Changing a minibinder against a bacterial DUF7793 protein

The target is a bacterial DUF7793 domain-containing protein.

Target sequence: MRYKVWYDAANHLVRAEVLESLTKEDAGDMMMKIEAELLKNGTRLGIMDLSNAGSIKKVSKETREVYKEHAKRLSLDRAAVIVDSPVLRMIARVALTALGQSGTAKFVKSETEALKWLKSKK

Starting binder: DDDDDDDDGGGFVSYIIDVILTDNSIESILRKIIRFFRERGNDAILRRMAKAMKKHGTTPKEEYIPRAFAAVLKE

Computed backbone of the complex, before any changes:
Amino acid sequence: MRYKVWYDAANHLVRAEVLESLTKEDAGDMMMKIEAELLKNGTRLGIMDLSNAGSIKKVSKETREVYKEHAKRLSLDRAAVIVDSPVLRMIARVALTALGQSGTAKFVKSETEALKWLKSKK
Amino acid sequence: DDDDDDDDGGGFVSYIIDVILTDNSIESILRKIIRFFRERGNDAILRRMAKAMKKHGTTPKEEYIPRAFAAVLKE
């Protein structure tokens, strides 16, 4: 399985983890599963784990277009994105603050930080 | 038609995820982010980002990042 999507009942949120390079079909399937889990479980909180980004470098342009199309349709109150790059986390933080979106997304270094932020005062 | 909305301010998170998935060069990522904001007329945001990176955001190993950001911004 190149990705996982599941409902985290203990934390009442949807999780996605990208494990390997995704095909176009996998990308569309993953995004549809995320949408389905959000609706089924009545949550608008999500964690996307991209800490294995090095294994995803071979993602095709077609796959990227599928990601982009479906990502526009996701409606989340908060999304935490786990990335291993401190520079990207800094850039995202500054940009999100300037856009007035620091309350809707945060780029963090670990699952622990993601959960802490998603559970913090809204 | 609400499903096809490619001119909104809510697109940065989806954009940056796409960039992370397709690119592992910090310089290339910076160029794409700068382009994202320039195409939307947000040069003020870019200047604020440059200041923040210079002041708060770099480890010693990454001190070249503010310079790279400034250089790309001049293009």
């Amino acid at each position: 399985m190149r990705y996982k999507v599941w409902y985290d009942a203990a934390n009442h949120l949807v999780r996605a983890e990208v494990l390997e390079s995704l095909t176009k079909e996998d990308a569309g399937d993953m995004m549809m599963k995320i949408e389905a889990e959000l609706l089924k479980n009545g949550t608008r909180l999500g964690i996307m784990d991209l800490s294995n980004a090095g294994s995803i470098k071979k993602v095709s342009k077609e796959t990227r277009e599928v990601y982009k199309e479906h990502a526009k349709r996701l409606s989340l109150d908060r999304a935490a994105v786990i990335v291993d790059s401190p520079v990207l986390r800094m850039i995202a933080r500054v940009a999100l603050t300037a856009l007035g979106q620091s309350g809707t997304a945060k780029f963090v270094k670990s699952e622990t930080e993601a959960l802490k932020w998603l559970k913090s005062k809204k | 038609d609400d499903d096809d909305d490619d001119d909104d301010g809510g697109g940065f998170v989806s954009y940056i995820i796409d960039v992370i998935l397709t690119d592992n060069s910090i310089e290339s990522i910076l160029r794409k982010i700068i382009r994202f904001f320039r195409e939307r007329g947000n040069d003020a945001i870019l200047r604020r980002m440059a200041k923040a990176m210079k002041k708060h955001g770099t480890t010693p190993k990454e001190e070249y990042i503010p310079r790279a950001f400034a250089a790309v911004l001049k293009e």

All structures and binding effects here are computed rather than measured, so they may be mistaken.

The first design changes binder Glu62, which lies in helix 4 against target Val87, to Gln. Predicted binding is essentially unchanged. Gln keeps the same contact, suggesting that the charge matters little here. The starting binder remains the template, meaning the best design so far, on which each new change is made.

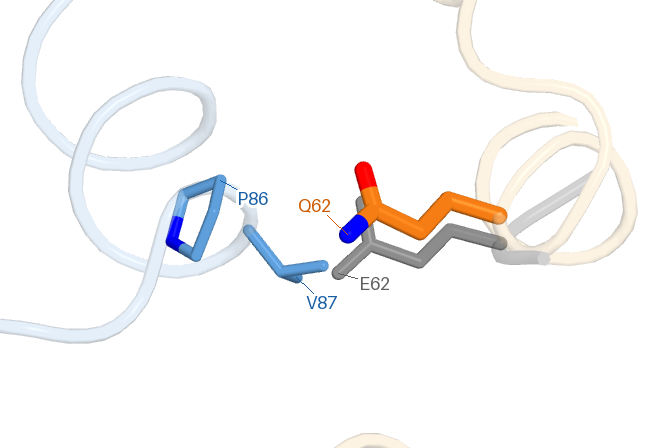
Glu62 to Gln near target Pro86 and Val87, with the old side chain in gray, the new one in orange and target residues in blue. Here and below, any dashes link polar atoms that lie close in one sampled model; only those that persist from model to model count as bonds in the text.

Next, Asn24, a binder loop residue resting on target Lys57, becomes Gly. This is computed to be about neutral, and the template stays. Gly makes no lasting contact, so the one with Lys57 appears dispensable.

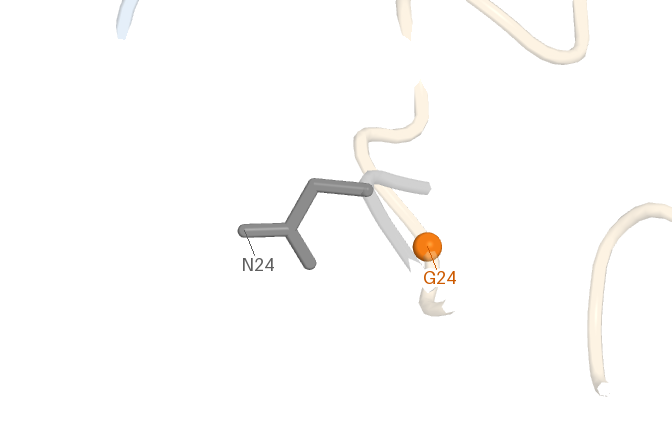
Asn24 to Gly, with no target residue near enough to draw.

Asp3 to Glu alters the binder's acidic N-terminal stretch, where Asp only grazes target Lys72. Predicted binding hardly moves, and Asp is retained. Glu finds no steady partner, as might be expected at the fringe of an interface.

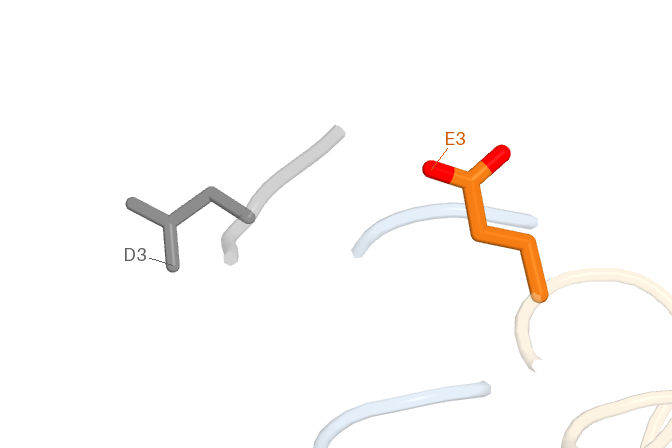
Asp3 to Glu, with no target residue within drawing range.

In binder helix 3, Ala52 touches target Val94 and is changed to Leu. The change is predicted to improve binding and enters the template. Leu still meets Val94 and also reaches target Thr97 and Ala98. The larger nonpolar side chain probably covers a part of this target helix that a methyl group leaves exposed.

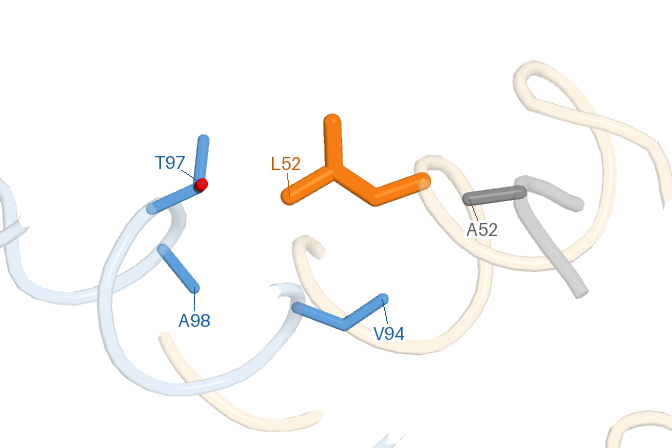
Ala52 to Leu beside target Val94, Thr97 and Ala98.

One turn away, binder Met49 lies against target Val94 and Ala95, and the next design makes it His. Predicted binding is greatly reduced, so Met stays. No reliable bound arrangement emerges from which to read new contacts. A rigid, polar ring is plausibly a poor substitute for a flexible, oily chain on this nonpolar surface.

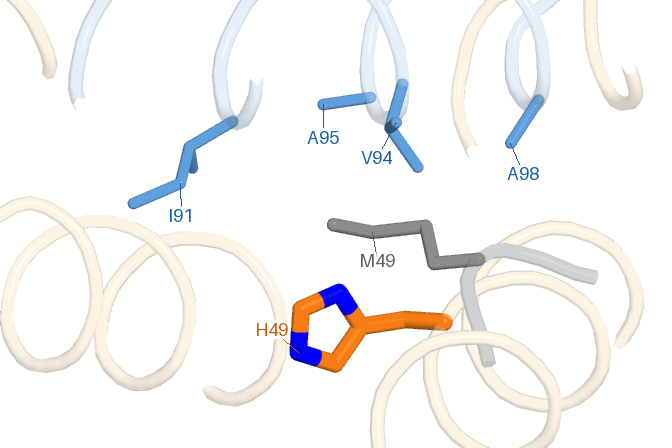
Met49 to His, placed in the template's pose, with target Ile91, Val94, Ala95 and Ala98.

Gly9 to Ala changes a binder loop residue that has no consistent target contact. It is expected neither to help nor to hurt, and is not kept. The added methyl meets target Gln101, apparently too small a gain to matter.

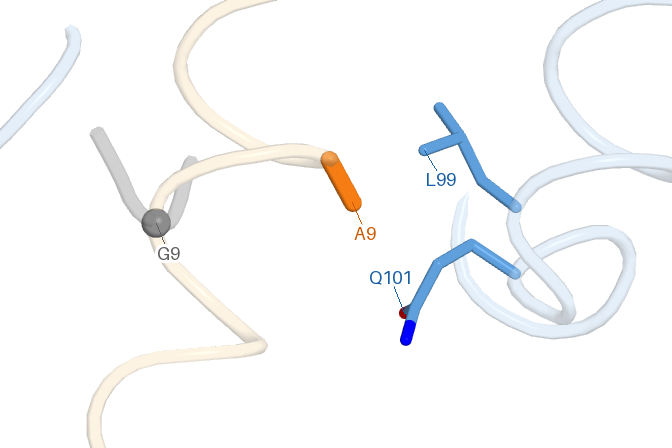
Gly9 to Ala near target Leu99 and Gln101.

Phe37, in binder helix 2, sits against target Leu99 and is changed to Ala. This is computed to be strongly unfavorable, and Phe is retained. The binder can no longer be placed on the target with confidence. The ring may both cover Leu99 and support the packing of the binder's own helices.

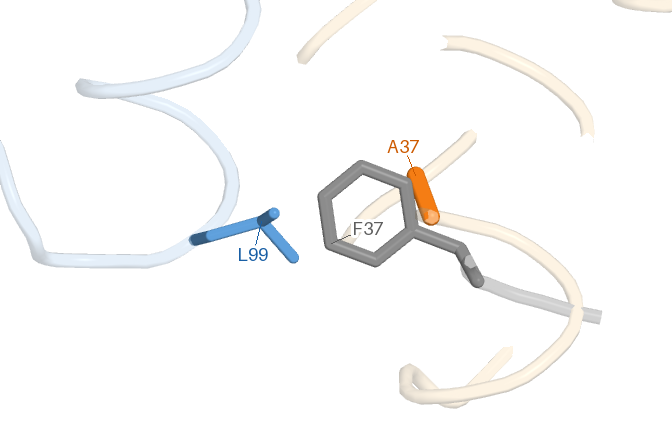
Phe37 to Ala with target Leu99.

The next design combines Ser14 to Leu, Thr22 to Gln, Phe37 to Leu and Ile65 to Val. On the target, Ser14 brushes Tyr67 and Ala71, Thr22 meets Val59 and Arg64, Phe37 meets Leu99, and Ile65 lies on Val87, Met90 and Ile91. The set is predicted to impair binding and is dropped. Leu14 settles on Ala71 and Val65 keeps its partners, but Gln22 and Leu37 make only glancing contacts. Either loosening could be responsible.

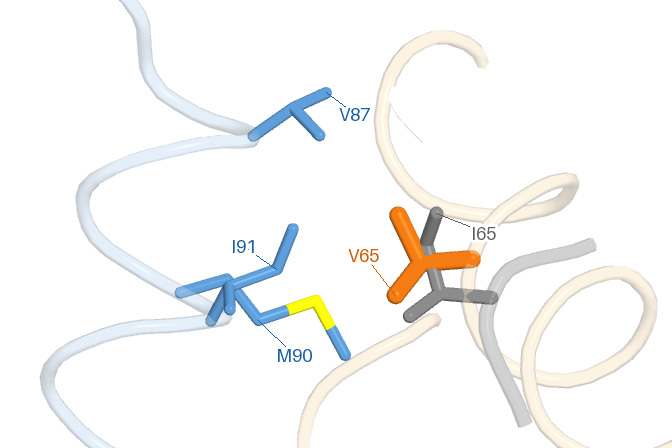
Ile65 to Val against target Val87, Met90 and Ile91.

Another design makes Asp7 to Asn, Ile16 to Leu, Phe37 to Gly and Glu62 to Phe. In the template, Asp7 forms a salt bridge with target Lys72, Ile16 touches target Phe107, Phe37 covers target Leu99, and Glu62 skims target Pro86, Val87 and Met90. Predicted binding is reduced, and the template stands. Leu16 adds target Ala92, but the other new residues have no stable contacts. The binder also shifts, and its Leu52 leaves target Thr97 and Ala98. Losing the Phe37 ring is a likely contributor, given the result with Ala.

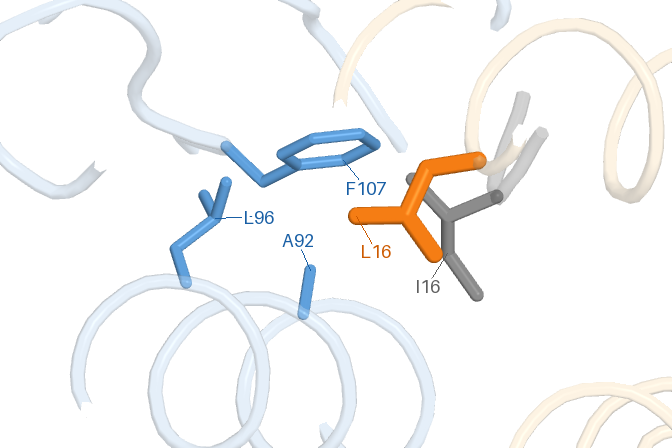
Ile16 to Leu among target Ala92, Leu96 and Phe107.

Ser14 to Ala, Ile29 to Tyr, Met53 to Lys and Lys61 to Leu come together. Ser14 lightly touches target Tyr67 and Ala71, Ile29 grazes target Leu88, Met53 rests on target Met90 and Val94, and Lys61 has no regular partner. The combination is expected to hurt badly and is discarded. It yields no trustworthy pose. One suspect is the charge that Lys53 would bring to a nonpolar patch, though the changes cannot be separated here.

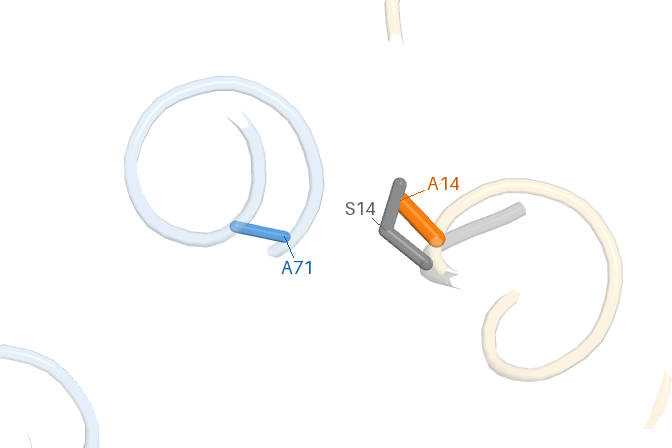
Ser14 to Ala near target Ala71.

Lys61 to Leu is then made alone, at a helix 4 position with no steady hold on the target. Predicted binding is improved, and this design becomes the template. Leu lies against target Pro86 and Val87, probably extending the hydrophobic interface to the start of that target helix. The previous result therefore likely came from the accompanying changes: a group can hide a useful member.

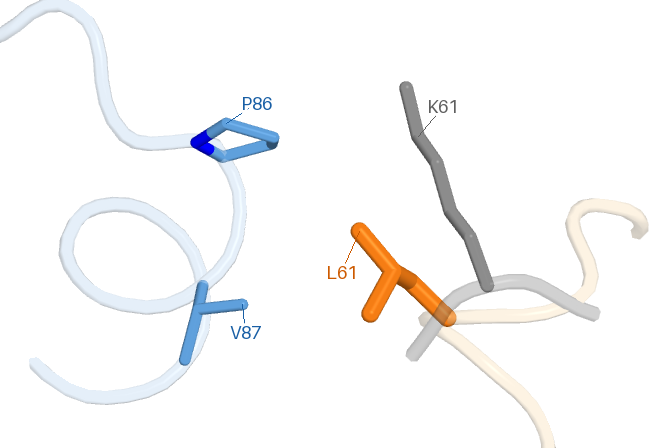
Lys61 to Leu beside target Pro86 and Val87.

The following design carries Asp5 to Tyr, Ile16 to Met and Leu21 to Phe. Asp5 has no settled contact, while in binder helix 1 Ile16 meets target Phe107 and Leu21 meets target Val59. The trio is computed to be favorable and is carried forward. Tyr5 remains free, Phe21 stays on Val59, and Met16 reaches target Leu88 and Ala92 as well as Phe107. Better filling of nonpolar space by helix 1 is a reasonable explanation, but no single change can claim it.

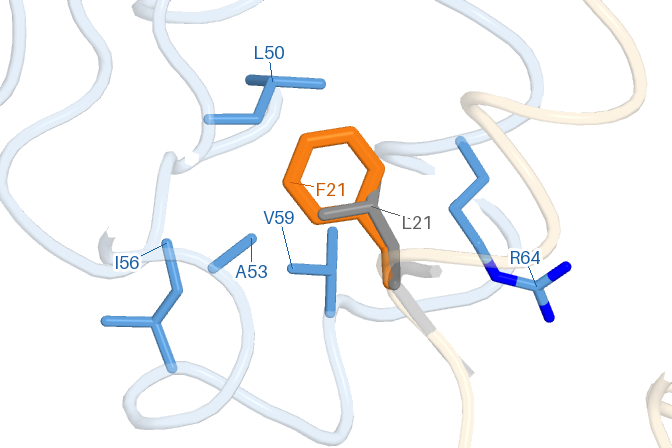
Leu21 to Phe among target Leu50, Ala53, Ile56, Val59 and Arg64.

Now Val13 becomes Leu, Met49 becomes Trp and Leu52 returns to Ala. Their target partners are Phe107 for Val13, Val94 and Ala95 for Met49, and Val94, Thr97 and Ala98 for Leu52. Predicted binding is sharply reduced, and none is kept. Leu13 adds target Ala105 and Trp49 holds the same partners, but Ala52 scarcely reaches Val94, and binder Ile65 and Pro66 lose contacts. Beyond the loss of Leu52, the bulky Trp may disturb how the helices sit.

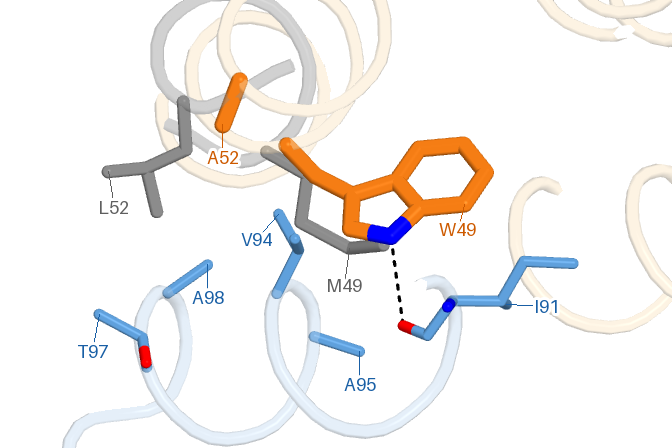
Met49 to Trp and Leu52 to Ala along target Ile91, Val94, Ala95, Thr97 and Ala98.

Asp6 to Pro, Val19 to Phe, Ile33 to Val and Gly57 to Ala form the next design. Loop residues Asp6 and Gly57 lack steady contacts, Val19 just reaches target Leu88, and Ile33 lies on target Ile91. Together the changes are predicted to improve binding, and all join the template. Phe19 now rests firmly on Leu88, Val33 eases off Ile91, Pro6 brushes target Gln101, and Ala57 stays free. Binder Asp18 also gains a hydrogen bond to target Tyr67 and a salt bridge with target Lys68. The larger ring and these polar links may account for the gain, although neither is isolated.

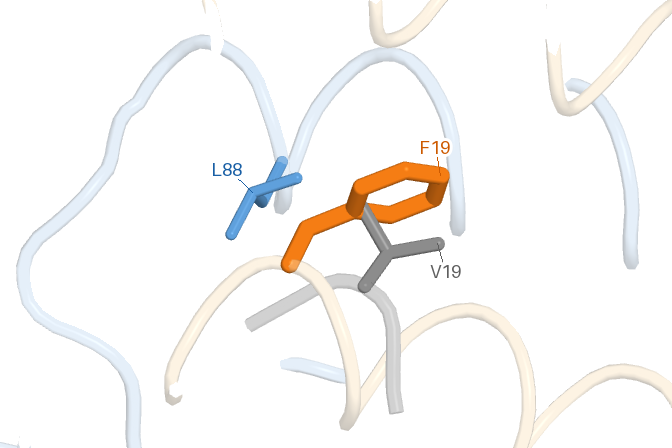
Val19 to Phe next to target Leu88.

Next come Asp1 to Ser, Asp7 to Gln, Ser14 to Leu and Ile26 to Thr. Asp1 has no fixed partner, Asp7 grazes target Gln101, Ser14 touches target Lys68, and Ile26 touches target Val87. Predicted binding is about the same, leaving the template as it is. Ser1 and Gln7 make no lasting contact, Leu14 meets target Ala71 instead, and Thr26 keeps Val87. Contacts seem to be traded with little net effect.

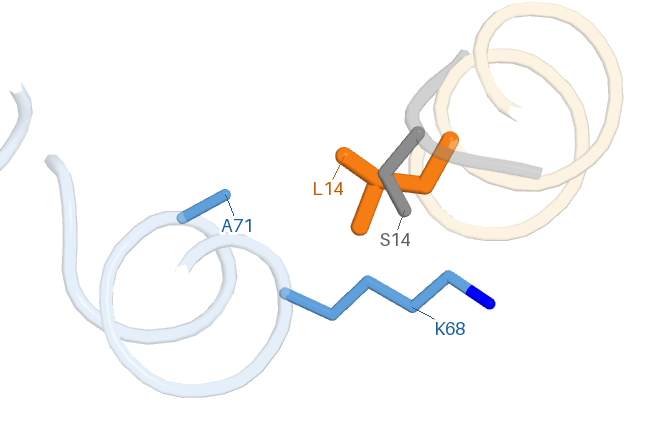
Ser14 to Leu near target Lys68 and Ala71.

Gly10, at the start of binder helix 1 and without a stable target contact, is changed to Lys. This is expected to hurt, so Gly stays. Lys forms a hydrogen bond to the backbone of target Leu74, while binder Phe21 loses target Ile56. The new bond may come at the expense of seating the far end of the helix, but the contacts do not settle the cause.

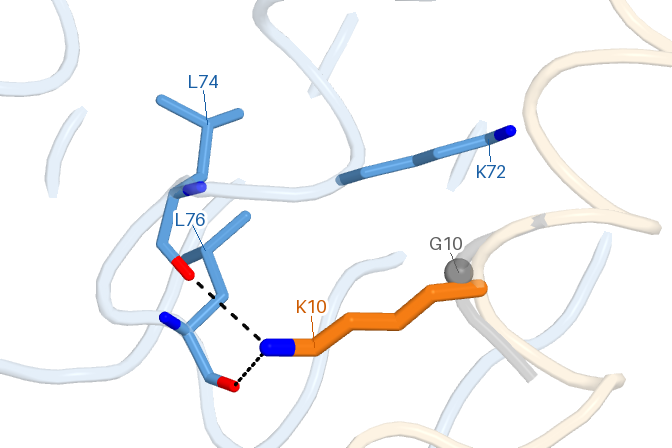
Gly10 to Lys with target Lys72, Leu74 and Leu76.

Gly10 to Lys is also combined with Arg48 to Lys and Met53 to Phe. Gly10 has no steady partner, Arg48 lies on target Ala98 and hydrogen-bonds to its backbone, and Met53 covers target Met90 and Val94. The design is computed to be unfavorable and is set aside. Lys10 again bonds to target Leu74 and Phe53 keeps both partners, while Lys48 touches Ala98 without the hydrogen bond. That loss may contribute, but Lys10 alone could explain the result.

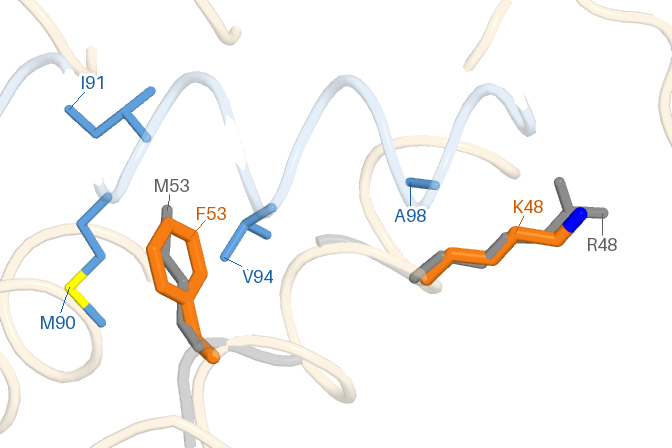
Met53 to Phe and Arg48 to Lys along target Met90, Ile91, Val94 and Ala98.

Another design makes Phe19 to Gln, Leu30 to Val, Leu61 to Met and Pro66 to Val. On the target, Phe19 covers Leu88, Leu30 meets Ile91, Leu61 meets Pro86 and Val87, and Pro66 meets Met90. These changes are predicted to impair binding and are not adopted. Gln19 and Val66 only skim their partners, Val30 loses Ile91, and Met61 keeps just Pro86. Binder Asp18 also loses its links to target Tyr67 and Lys68, and binder Phe21 its backbone hydrogen bond with target Val59. The cost probably reflects several thinned contacts together.

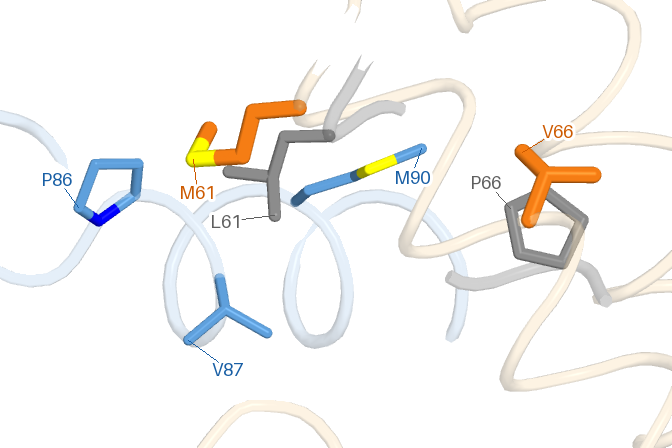
Leu61 to Met and Pro66 to Val near target Pro86, Val87 and Met90.

The best design overall is the standing template, whose predicted binding is greatly improved over the start. It carries Asp5 to Tyr, Asp6 to Pro, Ile16 to Met, Val19 to Phe, Leu21 to Phe, Ile33 to Val, Ala52 to Leu, Gly57 to Ala and Lys61 to Leu.

Final binder: DDDDYPDDGGGFVSYMIDFIFTDNSIESILRKVIRFFRERGNDAILRRMAKLMKKHATTPLEEYIPRAFAAVLKE

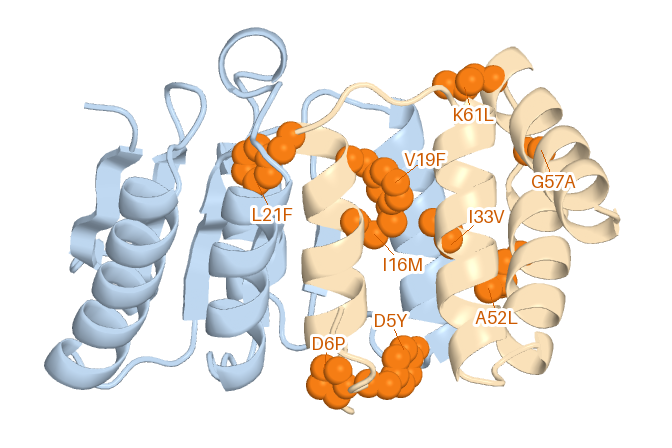
The whole final complex, with the target in pale blue, the binder in pale orange and side chains that differ from the start as orange spheres.

For this target, the predictions favor broad nonpolar coverage of the helix from Pro86 to Leu99. Binder Leu61 covers its beginning, Phe19 lies on target Leu88, Met49 and Met53 follow the middle, and Leu52 and Phe37 cover the far end. Single changes give the firmest support: Leu over Ala at 52, Leu over Lys at 61, Met over His at 49 and Phe over Ala at 37.

The favored design also fills the neighboring surface with large hydrophobic side chains from binder helix 1. Met16 reaches target Phe107, and Ile17, Ile20 and Phe21 gather around target Leu50, though none of these is tested alone. Polar links complete the modelled interface, joining binder Asp18 to target Arg64, Tyr67 and Lys68, the binder Phe21 backbone to target Lys58 and Val59, and binder Arg48 to the backbone of target Ala98.

The predictions argue against shrinking binder Phe37 or Leu52 and against Lys at 10. Less directly, they disfavor Trp at 49 and polar or charged side chains at 19 and 53. The small changes tried at binder positions 3, 9, 24 and 62 are expected to make little difference.